Designing a nanobody against an Hpt domain

A leucine flanked by two prolines sits in a loop of the target, an Hpt domain-containing protein from Spirochaetota, offering a hydrophobic patch between helices. The binder is a 124-residue nanobody. All structures and binding effects here come from computation rather than measurement.

Target sequence: MMLQFWTMNNPAYPFIENLDEVLERLGGNKALLMKLLGKFGTAYRESGAELIRLLREGQREEAYRLVHSIKGVSSNLGIGALYRSAIELEQKMKSGAYDPLLPETVAFCAELDVTLKYL

Starting nanobody: QVQLVESGGGLVQPGGSLRLSCAASGFTFSYSVMGWFRQDPGKEREFVAALNWNSGITAYADSVKGRFTISRDNAKNTLYLQMNNPKPEDTAVYYCARYEVKTSVPGSRVYLYWGQGTQVTVSS

Numbering runs sequentially along each chain, not by an antibody scheme. That leucine is target Leu101, initially surrounded by binder Val33 in CDR1, Ala50 and Ala59 in CDR2, and Tyr99 in CDR3. Each round alters the incumbent, the best design so far. Residues belong to the binder unless marked as the target's.

Round 1 changes Ile57 to Val in CDR2, and Pro106 to Ser and Leu112 to Met in CDR3. Relative to the incumbent, this makes a far poorer predicted binder. Ile57 originally rests against target Arg56, while the other two only graze the target. The variant has no reliable modelled placement, so contacts cannot explain the loss.

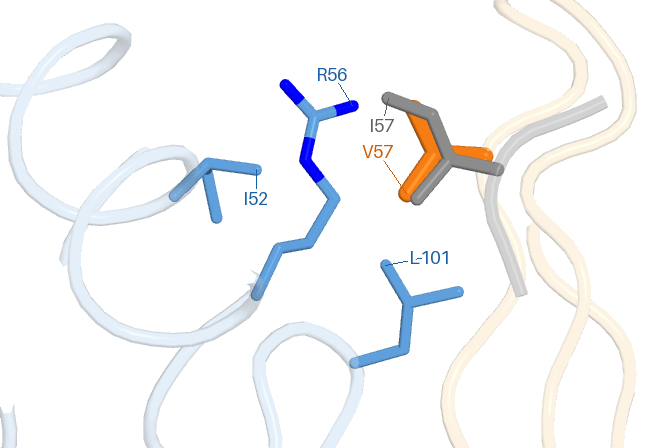
Ile57 to Val, with the old side chain gray, the new one orange, and target Ile52, Arg56 and Leu101 blue. These views use one predicted model apiece and draw its polar contacts as dashes; only those that persist from model to model count as bonds in the text.

Round 2 combines Asn52 to Gln in CDR2 with Ile57 to Asp and Tyr99 to Pro. The variant is expected to bind far less tightly. Tyr99 hydrogen-bonds to the backbone of target Leu101 and lies against target Leu101, Pro103 and Val106. Proline could hardly do the same, though with three substitutions and no dependable pose the blame is uncertain.

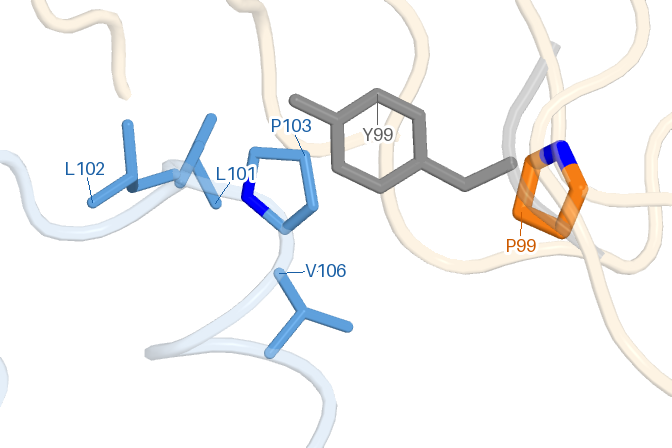
Tyr99 to Pro, overlaid on the earlier pose, with target Leu101, Pro103 and Val106.

Round 3 tries Asn52 to Met and Leu112 to Met. Per the model, the pair probably lowers affinity. The methionines turn glancing contacts into packing, on target Leu101 and Pro103 respectively. However, framework Asp62 loses its salt bridge to target Arg60, and Val110 leaves target Val106, which may outweigh the gains.

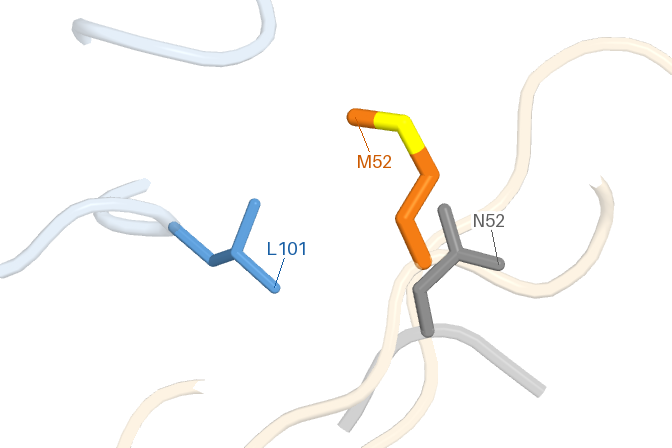
Asn52 to Met beside target Leu101.

Round 4 changes Leu51 to Tyr in CDR2 and Tyr99 to Leu. The result is a much poorer predicted binder, with no trustworthy pose. Leu51 only brushes target Leu101. Tyrosine may be too bulky there, and leucine at 99 lacks a hydrogen-bonding hydroxyl; either could matter.

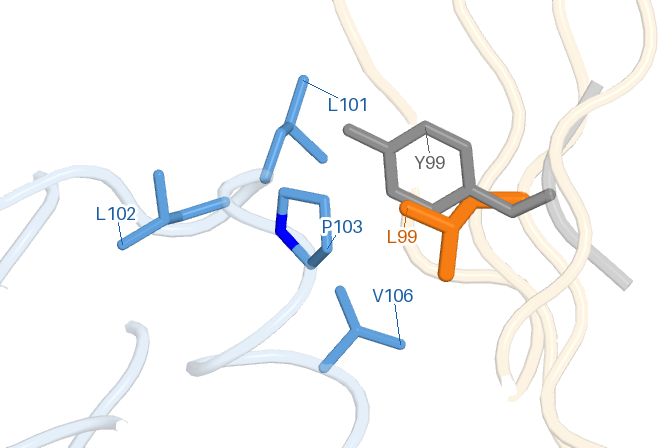
Tyr99 to Leu with target Leu101, Pro103 and Val106.

Round 5 changes only Ala59 to Leu. By prediction, this variant should bind far less tightly. The alanine methyl fits against target Pro100 and Leu101, whereas the leucine variant cannot be placed reliably, suggesting little spare room.

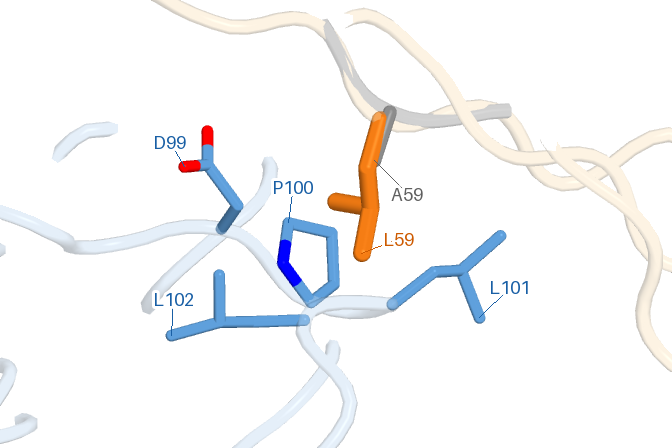
Ala59 to Leu, overlaid on the earlier pose, with target Asp99 through Leu102.

Round 6 combines Leu51 to Gly, Pro106 to Ser and Leu112 to Met. Per the model, these probably boost affinity, and all three are carried forward. Gly51 still only brushes target Leu101, but the Ser106 backbone gains a hydrogen bond to target Arg84, and Met112 settles on target Pro103. Framework Phe47 reaches target Leu101 as Val33 leaves it, and the Thr58 backbone bonds to target Arg56. Round 1 shares both CDR3 substitutions, so the contrast points to CDR2, where glycine may permit a better fit.

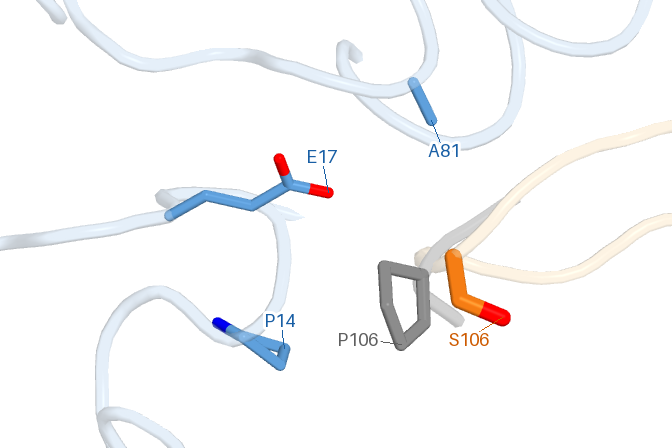
Pro106 to Ser with target Pro14, Glu17 and Ala81.

Round 7 tries Ala50 to Ile and, in CDR3, Ser108 to Asn. Against the new incumbent, this makes a far poorer predicted binder. Ala50 touches target Leu101, while Ser108 lies against target Ala110 and hydrogen-bonds to target Glu111 through both backbone and side chain. Either larger residue might crowd its site, but no reliable pose shows which.

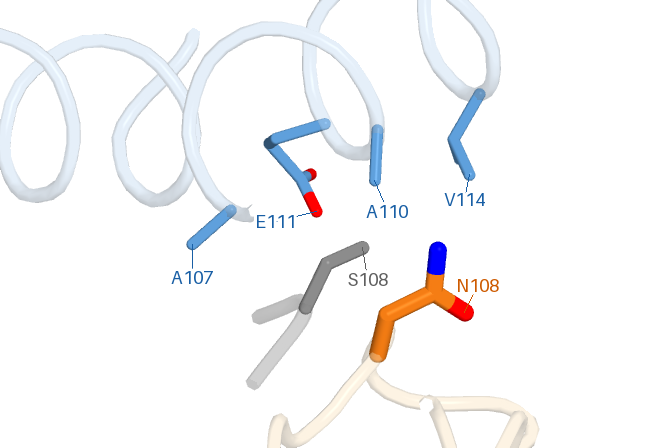
Ser108 to Asn, overlaid on the earlier pose, with target Ala110 and Glu111.

Round 8 pairs Ile57 to Phe with Ser104 to Val in CDR3. The variant is expected to bind less tightly. Phe57 keeps isoleucine's contacts with target Ile52 and Arg56 and adds target Pro100 and Leu101. Yet the Thr58 hydrogen bond disappears, position 104 loses its faint contacts, and Val105 leaves target Pro14 and Tyr118. The added packing apparently fails to compensate.

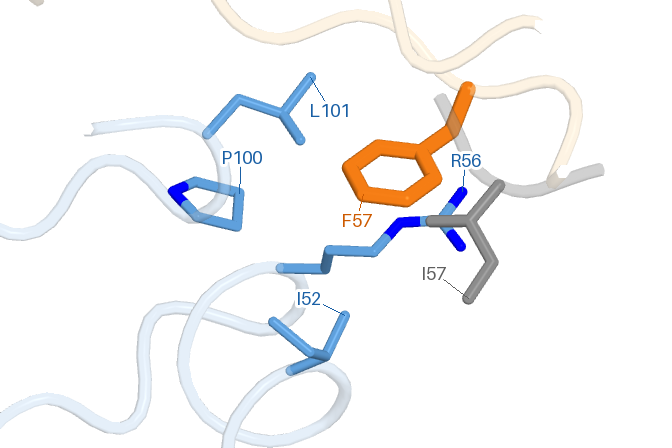
Ile57 to Phe with target Ile52, Arg56, Pro100 and Leu101.

Round 9 changes Ala59 to Pro. Per the model, this probably lowers affinity sharply. Proline still touches target Pro100 and Leu101, but Phe47 loses target Leu101 and Thr58 loses its bond to target Arg56. The bulkier, rigid ring may distort a closely fitted strand.

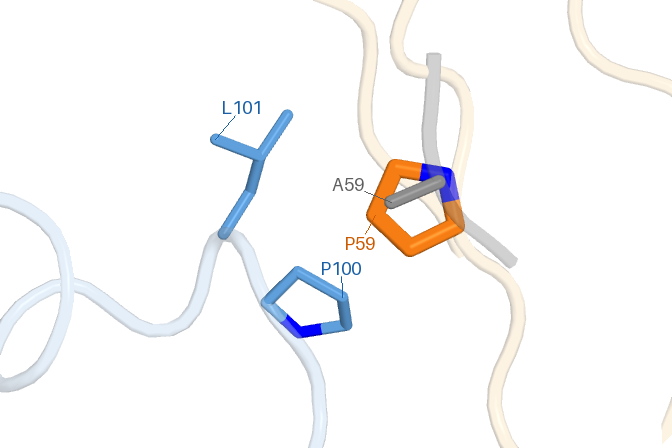
Ala59 to Pro with target Pro100 and Leu101.

Round 10 combines Ala59 to Phe, Tyr99 to Asp and Ser108 to Ala. This makes a much poorer predicted binder, with no dependable placement. Plausible causes include crowding at target Pro100, loss of aromatic packing on target Leu101, and removal of the hydroxyl that bonds to target Glu111.

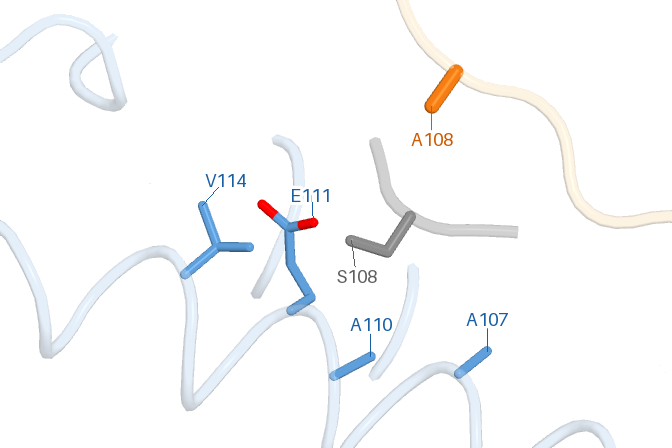
Ser108 to Ala, overlaid on the earlier pose, with target Ala110 and Glu111.

Round 11 changes Ala50 to Tyr alone. The variant is expected to bind far less tightly. No credible pose emerges, probably because an aromatic ring cannot fit where a methyl meets target Leu101.

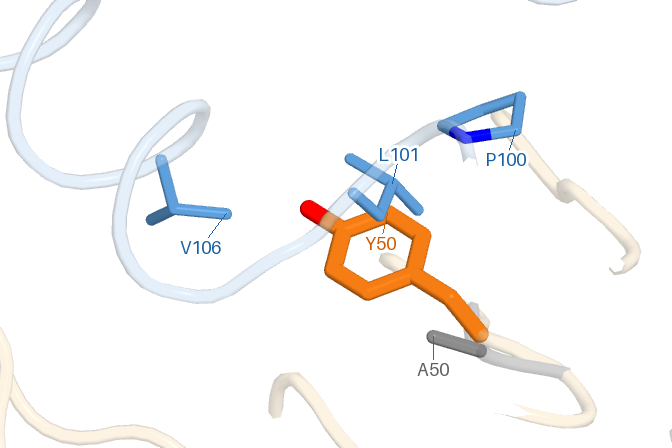
Ala50 to Tyr, overlaid on the earlier pose, with target Pro100, Leu101 and Val106.

Round 12 changes Ser108 to Thr. Per the model, this probably boosts affinity, and the variant becomes the incumbent. Threonine retains a hydroxyl and both hydrogen bonds to target Glu111. Packing on target Ala110 is lost, as are the contacts of Val105, so the contacts do not explain the gain.

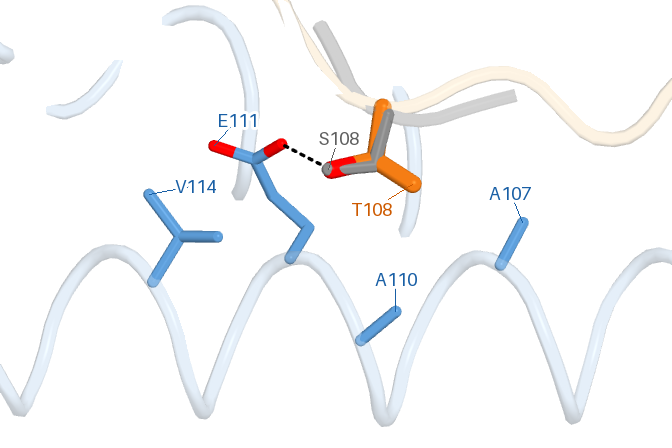
Ser108 to Thr with target Ala107, Ala110, Glu111 and Val114.

Round 13 changes Ala50 to Asp. Relative to the incumbent, this makes a far poorer predicted binder, which cannot be placed reliably. Aspartate is both larger than alanine and charged, likely a poor match for the hydrophobic target Leu101.

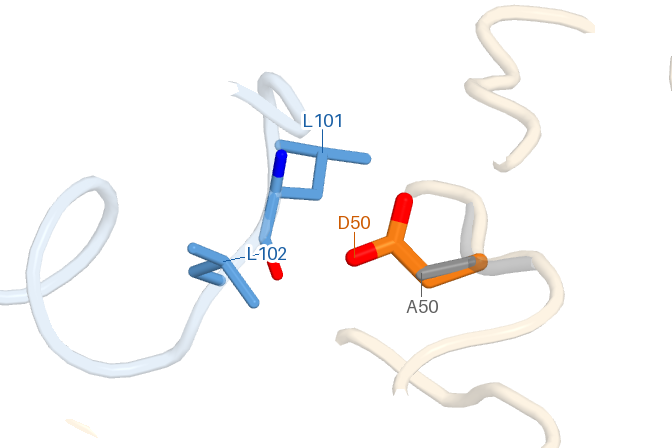
Ala50 to Asp, overlaid on the earlier pose, with target Leu101 and Leu102.

Round 14 combines Asn52 to Asp, Ala59 to Pro and, in CDR3, Val101 to Ile. By prediction, the variant should bind much less tightly. Asp52 remains marginal to the interface, and Ile101 gains packing on target Val106. Pro59 keeps alanine's contacts, but the Thr58 hydrogen bond vanishes as in round 9, making proline the likeliest cause.

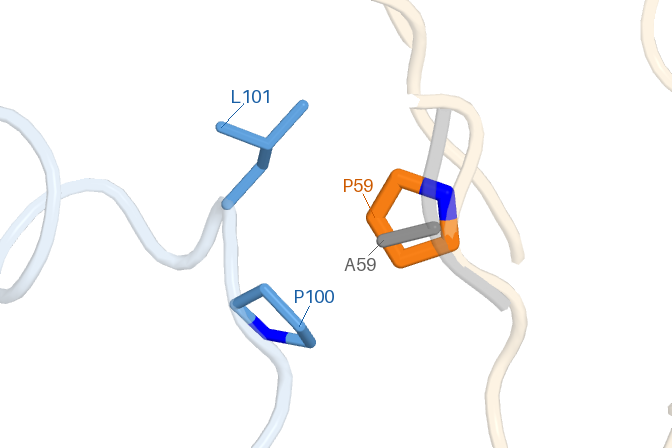
Ala59 to Pro beside target Pro100 and Leu101.

Round 15 tries Gly51 to Ala, Tyr99 to Ser and Val101 to Gln. Per the model, these probably lower affinity greatly, and the pose is uncertain. Gly51 and Val101 only skim the target, so suspicion falls on serine being too short to replace tyrosine against target Leu101, Pro103 and Val106, though the others may contribute.

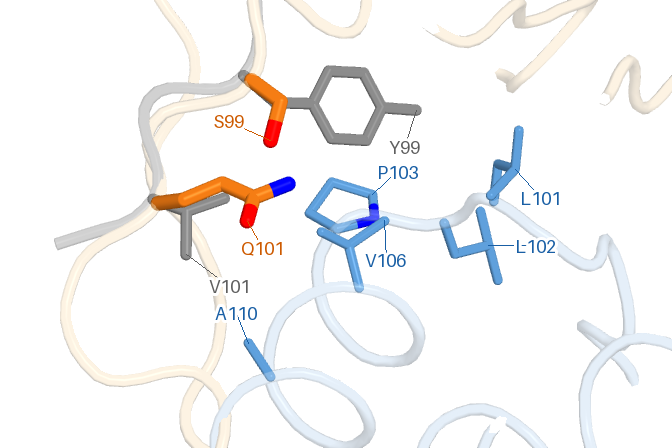
Tyr99 to Ser and Val101 to Gln, overlaid on the earlier pose, with target Leu101, Pro103, Val106 and Ala110.

Round 16 changes Phe29 to Ser in CDR1, Gly51 to Leu and Val105 to Arg. This makes a far poorer predicted binder with no reliable pose. None of these positions has a firm target contact in the incumbent, so the effect may be indirect, perhaps through loop shape.

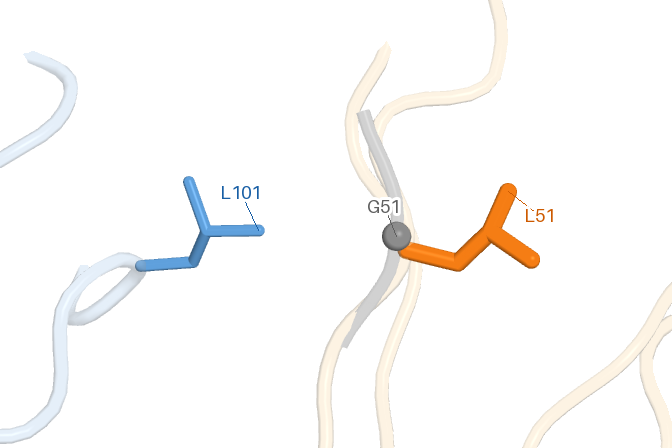
Gly51 to Leu, overlaid on the earlier pose, with target Leu101.

Round 17 pairs Asn52 to Met with Thr108 to Ser. The variant is expected to bind more tightly, and both are kept. Met52 lies against target Leu101, which asparagine only grazes, and Ser108 regains target Ala110 while still bonding to target Glu111. Only Met52 distinguishes this design from the round 6 incumbent, so it accounts for the gain over that design, plausibly through hydrophobic packing. Unlike in round 3, the Asp62 salt bridge survives, suggesting that methionine's value depends on its surroundings.

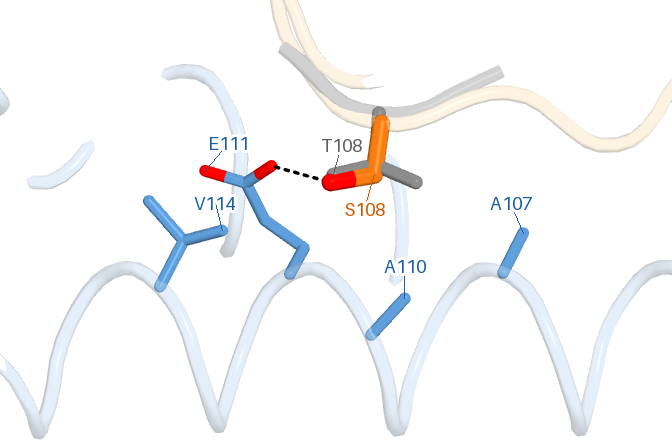
Thr108 to Ser with target Ala107, Ala110, Glu111 and Val114.

This last variant is the best overall and is predicted to bind far better than the start. It carries Leu51 to Gly, Asn52 to Met, Pro106 to Ser and Leu112 to Met.

Final nanobody: QVQLVESGGGLVQPGGSLRLSCAASGFTFSYSVMGWFRQDPGKEREFVAAGMWNSGITAYADSVKGRFTISRDNAKNTLYLQMNNPKPEDTAVYYCARYEVKTSVSGSRVYMYWGQGTQVTVSS

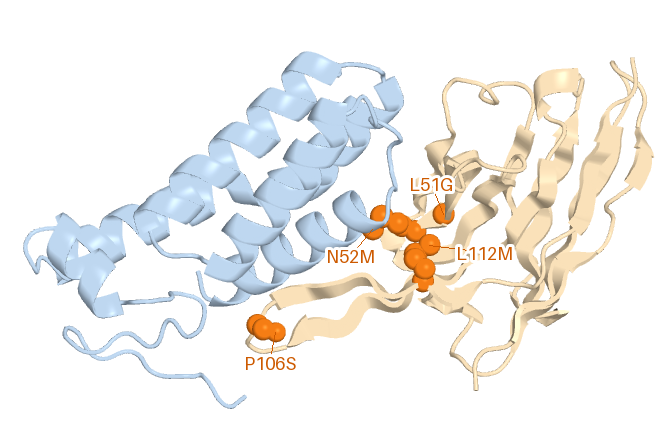
The final complex, with the target pale blue, the binder pale orange, and side chains that differ from the start as orange spheres.

The predictions favor a close hydrophobic enclosure of target Leu101, built from aromatic Phe47 and Tyr99, flexible Met52, and small alanines at 50 and 59, with glycine alongside at 51. Val110 and Met112 extend the packing over target Pro103. Around this core they favor polar anchors: serine or threonine at 108 for target Glu111, Asp62 for target Arg60, and backbone hydrogen bonds from Thr58 and Ser106 to target Arg56 and Arg84, respectively.

They disfavor bulk or charge at 50 and bulk or proline at 59. Every variant lacking Tyr99 also fares badly, although none changes it alone. Extra packing appears to be a poor trade when it costs a polar anchor.